Side-chain swaps in a minibinder against a DUF3168 protein

The starting design is a 71-residue minibinder that lays its second helix across the strands and neighbouring loops of a DUF3168 domain-containing protein from Oceanospirillales. All structures and binding effects described here are computed, not measured.

Target: MDEPIPESRILAALIARLESVCSNVKTGYPATGLEDDIDVPAILVQLESLTELNRSGHRGLYQLQFLISLAVRTSEASTESLLQLSHEIRQELAPGTRLCPASRKHQLTETQFDIAPAHGRLSFADIGLQVDTVLSP

Starting binder: MSLKDIPPTERKEAVEIGQFVQGYERAEARGEADPSKRNHYLFSRHVLKNELAKFGLTVEEFEALMDRELN

In silico complex, binder last:
């Protein structure tokens, strides 16, 4: 494979940015990850959709929808931990700088928190990210 | 083996994760699983698997223990 497609380059750039916040970044659910110990905190990145926004000639403006799930072990400090880590993610993904040359603007959308009621469970922050790109058919 | 063979702290934590994992699996089998929770389920199941391995248990064996001893 000589050159990754723009979508793959955007995903790789996203992963690299997230790795600066948490080294344990996973894409999708890797079946092979079940053989390794996986520490929390962890970040799981899922591409939810690719939507054509408009087209001009041979090129179209497209929007990638990512879901970024941050997981921590539930404790008395879980809300603060998720707030702190999600803040760091927001700083790494600040709009105004491109993720990579293949991307246009990006925008964090909703963050939803799921704080489990018991120690030992995992608590999550689910962060939405929209990334615009120009693709050719 | 019994749930009581797992030390109390680890047992409580495993049961909490296990009930979430088992619930999601049952909902998935009925076509009723919430798609927005799939990543939560996958991470939780992996963490549970690793914790149970320390006691020589699979997730499936642990789920059977929960069914037998909590229901």
């Amino acid at each position: 494979m000589d050159e990754p497609i723009p979508e793959s380059r955007i995903l790789a750039a996203l992963i690299a940015r997230l790795e600066s916040v948490c080294s344990n970044v996973k894409t999708g659910y890797p079946a092979t990850g079940l053989e390794d110990d996986i520490d929390v905190p962890a970040i799981l990145v899922q591409l939810e959709s690719l939507t054509e926004l408009n087209r001009s000639g041979h090129r179209g403006l497209y929007q990638l929808q990512f879901l970024i799930s941050l997981a921590v072990r539930t404790s008395e400090a879980s809300t603060e931990s998720l707030l702190q880590l999600s803040h760091e993610i927001r700083q790494e993904l600040a709009p105004g700088t491109r993720l990579c040359p293949a991307s246009r603007k990006h925008q964090l959308t909703e963050t939803q928190f799921d704080i489990a009621p018991a120690h030992g469970r995992l608590s999550f922050a689910d962060i939405g990210l929209q990334v615009d790109t120009v693709l050719s058919p | 083996m019994s749930l009581k063979d797992i030390p109390p702290t680890e047992r409580k934590e495993a049961v909490e994760i296990g009930q979430f994992v088992q619930g999601y699996e049952r909902a998935e089998a009925r076509g009723e699983a919430d798609p927005s929770k799939r990543n939560h389920y996958l991470f939780s199941r992996h963490v549970l698997k690793n914790e149970l391995a320390k006691f020589g248990l699979t997730v499936e064996e642990f789920e059977a223990l929960m069914d037998r001893e909590l229901n």

On binder helix 2, Phe43 sits in a hydrophobic patch that includes target Ala42, Leu44, Ala71 and Phe124. Binder Asn39 and His40 hydrogen-bond to target Gln46 and Asp126 respectively, while binder Lys37 and Glu51 form salt bridges with target Asp114 and Arg73. Helix 1 rests against target Gly120 and Arg121. Each step swaps one or two binder residues in the current lead, initially this design.

1. Tryptophan goes in place of Ser44, a helix 2 residue that grazes target Leu122 and Phe124. Predicted binding is about the same, and the starting design stays. The tryptophan finds no lasting partner, and the binder shifts, losing contacts with target Arg121, Asp114 and Gln46. The ring seems to find no pocket to fill.

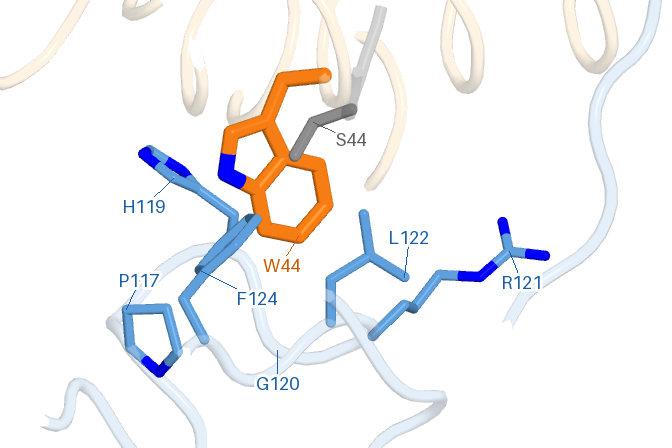
Tryptophan (orange) in place of binder Ser44 (gray), with target residues including Arg121, Leu122 and Phe124 in blue. The close-ups each come from a single predicted structure, whose polar contacts are dashed; the text goes by what most predictions agree on, which may be fewer bonds.

2. This step puts leucine in place of Ile17 on helix 1, just within reach of target Arg73, Gly120 and Arg121. The swap is predicted to strengthen binding and enters the current lead. Leucine brushes the same residues plus target Leu122, and binder His46 gains a hydrogen bond to the backbone of target Ala31. With such light contact, leucine's greater preference for helices may be part of the benefit.

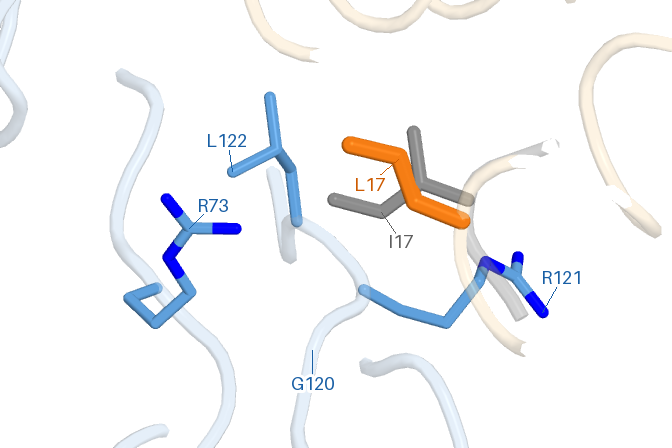
Leucine in place of Ile17, beside target Arg73, Gly120, Arg121 and Leu122.

3. Valine is tried in place of Ser44, which still lies at the edge of target Leu122 and Phe124. Predicted binding is weaker, so serine remains. The binder shifts, leaving valine skimming target Pro30 and helix 1 without its packing on target Ala118, Gly120 and Arg121. Since tryptophan is tolerated, size alone is an unlikely cause; valine's branching next to the backbone may suit this helix poorly.

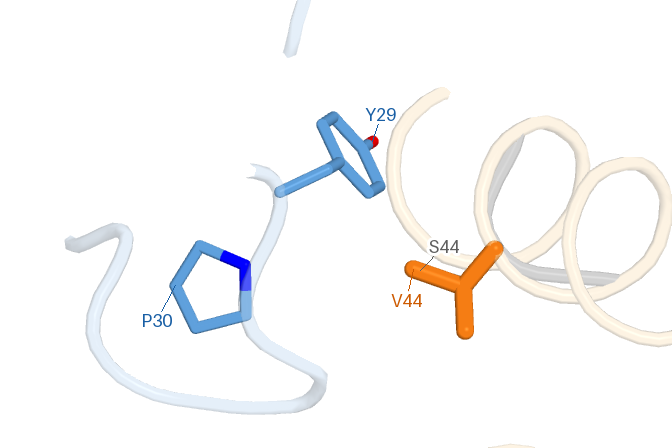
Valine in place of Ser44 near target Tyr29 and Pro30, with the old binder overlaid on the new pose.

4. Proline goes in place of Glu13, which lies against target Gly120 from helix 1. There is little change in predicted binding, and the swap is not kept. Proline makes no persistent contact, and the binder sits differently. The contacts do not explain why this costs so little.

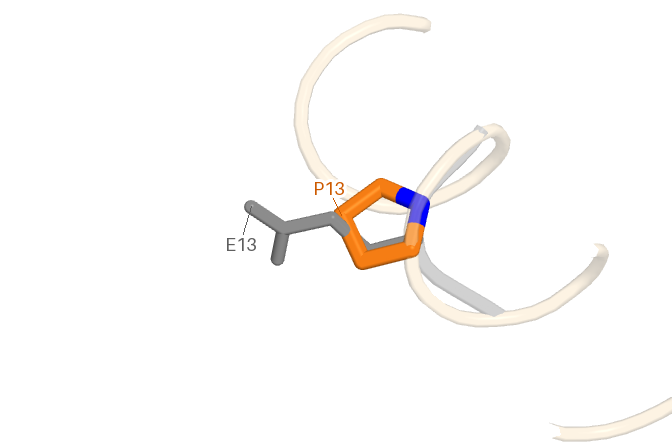
Proline in place of Glu13, with the old binder overlaid on the new pose.

5. Two swaps come together: arginine in place of His40 and phenylalanine in place of His46. His40 hydrogen-bonds to target Asp114 and Asp126 and touches target Phe124; His46 meets target Pro30, Ala31, Leu34 and Ile38. The pair is predicted to weaken binding greatly and is dropped. No reliable bound arrangement emerges, so new contacts cannot be read. Arginine may miss histidine's hydrogen-bond geometry, or phenylalanine may crowd the target loop.

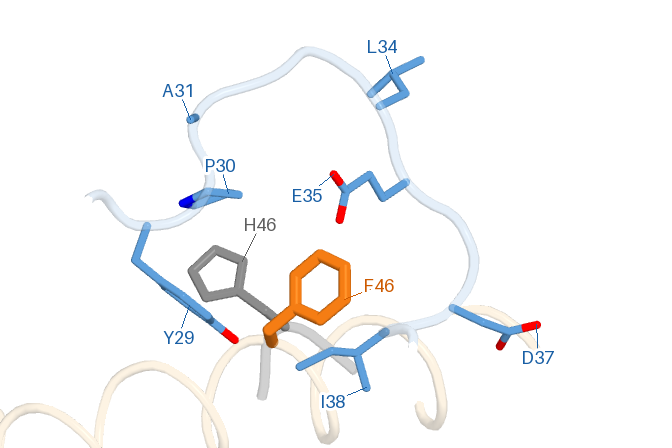
Phenylalanine in place of His46, with target loop residues including Pro30, Ala31, Leu34 and Ile38.

6. This step combines tyrosine in place of Phe20, which leans on target Arg121, with alanine in place of His46, which lies along the target loop and bonds to its Ala31 backbone. Predicted binding is stronger, and both swaps carry forward. Tyrosine keeps the contact with target Arg121, while alanine touches only target Ile38. A small, helix-favoring residue may fit better beneath the loop, and tyrosine preserves an aromatic face for the arginine, but either swap could supply the gain.

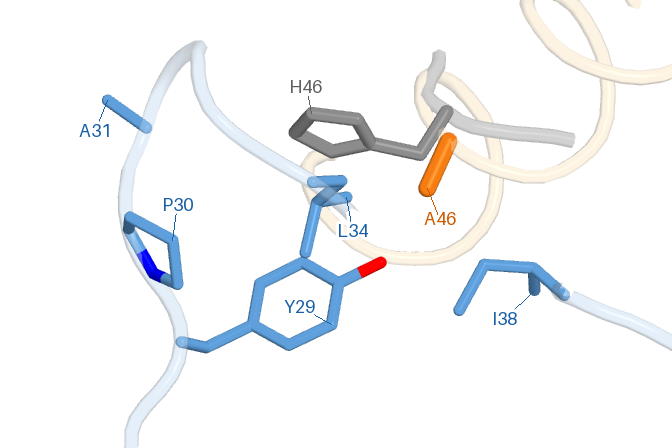
Alanine in place of His46, with target Pro30, Ala31, Leu34 and Ile38.

7. Histidine is tried in place of Asn50, a helix 2 residue hydrogen-bonded to the backbone of target Ile38. Predicted binding hardly moves, and asparagine stays. Histidine lies against target Asp37, Ile38 and Asp39, so added packing may roughly offset the lost bond.

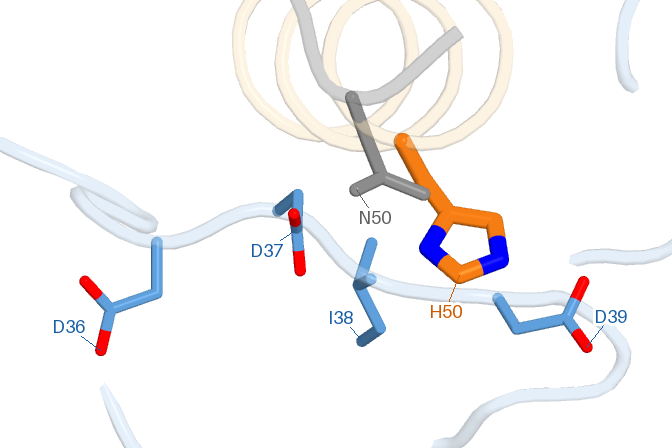
Histidine in place of Asn50, beside target Asp37, Ile38 and Asp39.

8. Helix 1 receives tyrosine in place of Leu17 and aspartate in place of Tyr20. The leucine lightly touches target Arg73 and Gly120 through Leu122, and Tyr20 rests on target Arg121. Predicted binding is much weaker, leaving the current lead unchanged. The binder cannot be placed with confidence. Crowding at position 17 and loss of the ring at position 20 are both plausible causes.

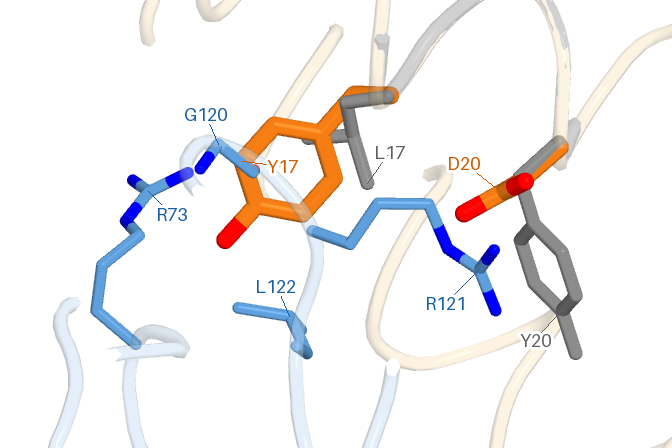
Tyrosine in place of Leu17 and aspartate in place of Tyr20, overlaid on the earlier pose near target Arg73, Arg121 and Leu122.

9. Tyrosine goes in place of Glu16, which now contacts target Ala118, and phenylalanine in place of Leu17, with its light touch around target Arg121. Together they are predicted to weaken binding, and neither is kept. Tyrosine still meets target Ala118, and phenylalanine presses more firmly on target Gly120, Arg121 and Leu122. These contacts do not explain the loss, though steps 8 and 9 both fit a poor tolerance for rings at position 17.

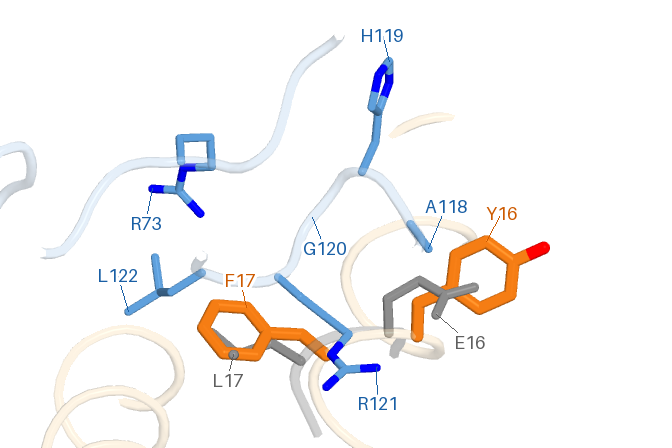
Tyrosine in place of Glu16 and phenylalanine in place of Leu17, with target Ala118, Gly120, Arg121 and Leu122.

10. This step puts methionine in place of Phe43, which sits among target Ile38, Val40, Ala42, Leu44, Ala71, Leu122 and Phe124. Stronger predicted binding makes this the current lead. Methionine covers much of the same patch, exchanging target Val40 and Leu122 for Ile43 and Ser69. Binder Asn39 gains a hydrogen bond to target Ser69, while binder His40 loses its bond to target Asp114. A flexible hydrophobic chain may follow this surface better than a rigid ring.

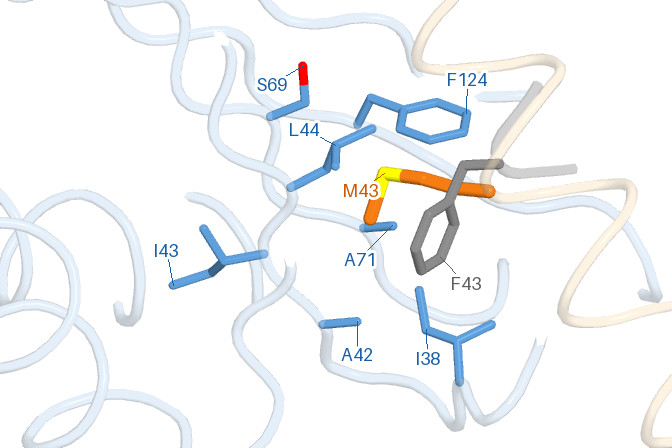
Methionine in place of Phe43, among target Ala42, Leu44, Ser69, Ala71 and Phe124.

11. Helix 2 takes histidine in place of Asn39 and aspartate in place of Glu51. Asn39 touches target Leu44 and hydrogen-bonds to target Gln46 and Ser69; Glu51 pairs with target Arg73. The combination is predicted to strengthen binding, and both swaps are kept. Histidine bonds to target Ser69 and Asp126 and lies against target Gln46 and Leu67, while aspartate preserves the salt bridge. Binder Ala46 gains a backbone-to-backbone hydrogen bond with target Ile38, though binder Met43 leaves target Ile43. Histidine's bridging of polar groups is a plausible reason, but the shorter acid may also contribute.

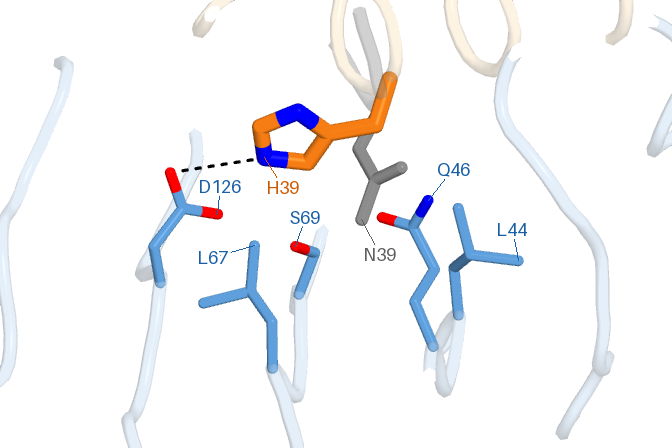
Histidine in place of Asn39, with target Gln46, Leu67, Ser69 and Asp126.

12. Histidine goes in place of Lys49, which bonds to the backbone of target Glu35 and rests on target Asp37. Predicted binding is essentially unchanged, so lysine stays. Histidine hydrogen-bonds to target Asp37. Binder Met43 and Arg45 reach target Tyr29 and Leu34 respectively, while binder Ala46 loses its contact with target Leu34 and its backbone bond. The gains and losses appear to cancel.

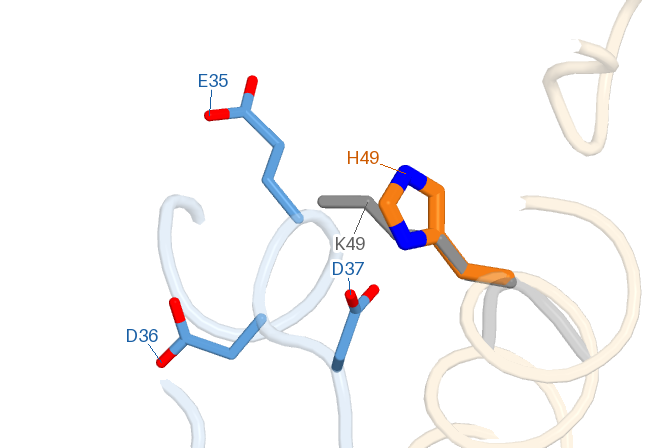
Histidine in place of Lys49, beside target Glu35, Asp36 and Asp37.

13. This step pairs valine in place of Ser44, at the fringe of target Leu122 and Phe124, with glycine in place of Asp51, the partner of target Arg73. Predicted binding is far weaker, and both are set aside. Valine now settles against target Leu122 and Phe124, and binder Leu17 against target Arg121 and Leu122. However, the salt bridge disappears, as does the packing of binder Glu13 and Glu16. The missing charge and two poorer helix formers could all matter; valine is already unfavorable alone in step 3.

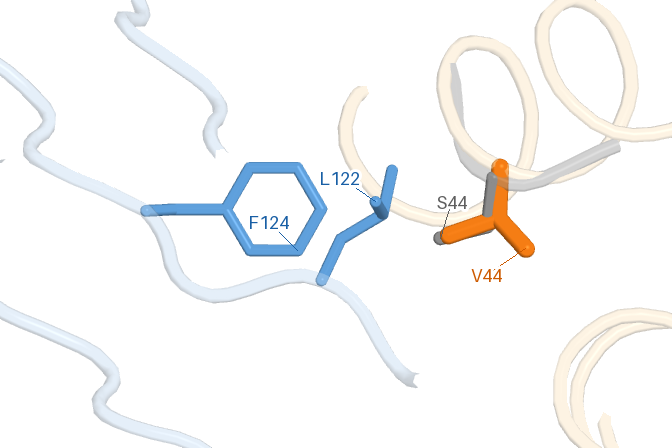
Valine in place of Ser44, with target Leu122 and Phe124.

14. Lysine is tried in place of Arg38, which only skims target Ala31 from helix 2. The swap leaves predicted binding about level and is not carried forward. Lysine has no regular partner, and other contacts with the target loop rearrange around its Leu34 and Asp39. This peripheral position seems to accept either positive side chain.

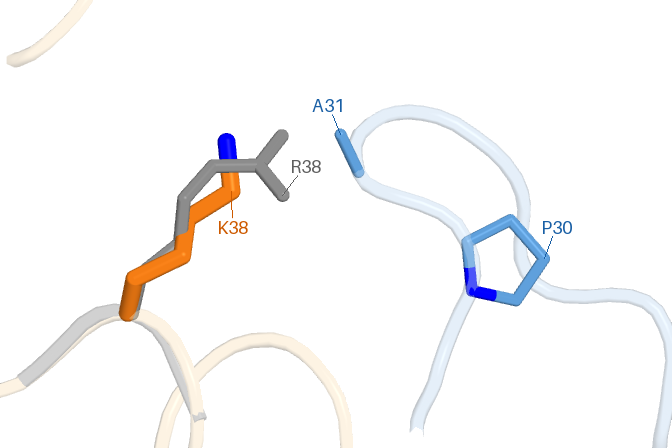
Lysine in place of Arg38, near target Pro30 and Ala31.

15. Valine goes in place of Leu17, loosely set near target Arg73 and Gly120 through Leu122, and isoleucine in place of Val47, which contacts target Ile38 and Leu122. The swaps are predicted to weaken binding, so the current lead holds. Valine meets target Leu122, and isoleucine adds target Val40. Helix 1 gains contacts with target His119 and Arg73 but loses target Ala118; binder His40 leaves target Asp114, and binder Ala46 loses its backbone bond. Extra bulk at position 47 may displace helix 2, or valine may share isoleucine's apparent drawback at position 17.

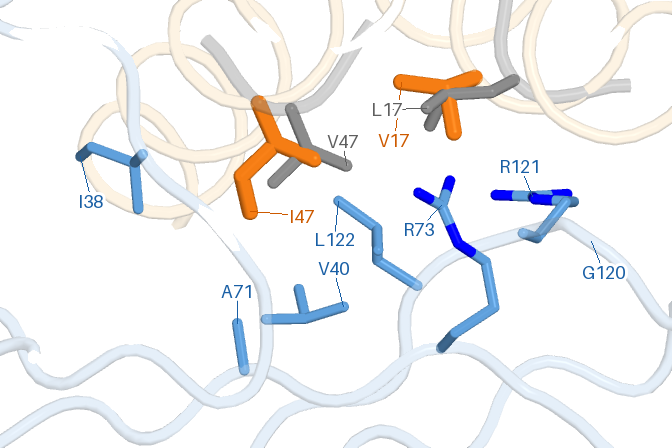
Valine in place of Leu17 and isoleucine in place of Val47, with target Ile38, Val40, Arg73 and Leu122.

16. This step puts proline in place of Glu16, which touches target Ala118, and phenylalanine in place of Asn50, now lying against target Asp37 and Ile38. Predicted binding is much weaker, and neither swap is kept. The binder's position is too uncertain to assign contacts. Proline may disrupt helix 1, or phenylalanine may suit the acidic loop poorly.

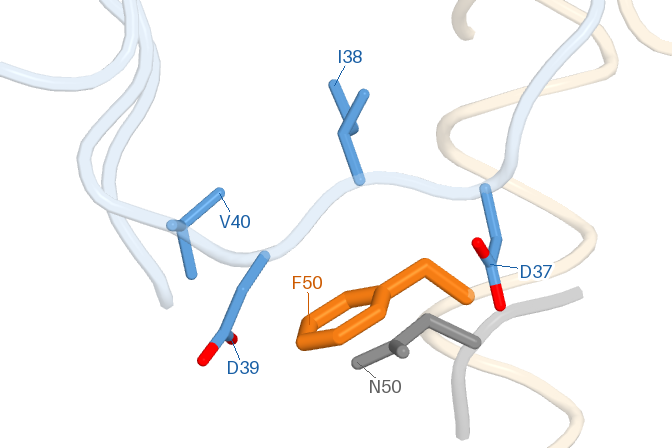
Phenylalanine in place of Asn50, overlaid on the earlier pose beside target Asp37, Ile38, Asp39 and Val40.

The best design overall is the lead from step 11, carrying Leu17, Tyr20, His39, Met43, Ala46 and Asp51. Its predicted binding is far stronger than the starting design's, and its interface is modelled with confidence.

Final binder: MSLKDIPPTERKEAVELGQYVQGYERAEARGEADPSKRHHYLMSRAVLKNDLAKFGLTVEEFEALMDRELN

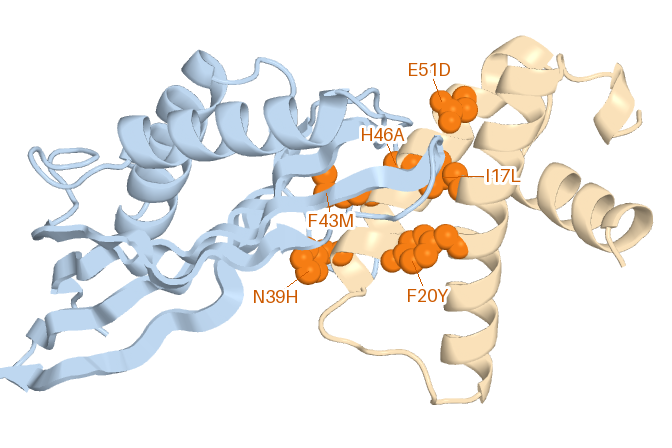
The final complex, with the target pale blue, the binder pale orange and side chains that differ from the start as orange spheres.

Against this target, the predictions favor a helix with a hydrophobic centre and polar anchors on either side. At binder position 43, methionine is preferred to phenylalanine over target Ala42, Leu44, Ala71 and Phe124, with compact binder Ala46 and Val47 covering target Ile38. On one side, histidines at binder positions 39 and 40 hydrogen-bond to target Asp126, and binder Lys37 pairs with target Asp114. On the other, an acid at position 51 meets target Arg73. Helix 1 does best with leucine at position 17 and an aromatic residue at position 20 against target Arg121. Support is most direct for Leu17 and Met43, since the preferences at 20, 39, 40, 46, 47 and 51 rest on paired swaps, and Lys37 is never varied.

Binder positions 38, 49 and 50 tolerate the polar alternatives tried, without predicted gain. The predictions disfavor valine at position 44 and, less certainly, rings at 17, aspartate at 20, proline at 16, arginine at 40, phenylalanine at 46 or 50, and glycine at 51. They favor side chains that fit while preserving the polar anchors, and added packing alone is no guide to stronger predicted binding.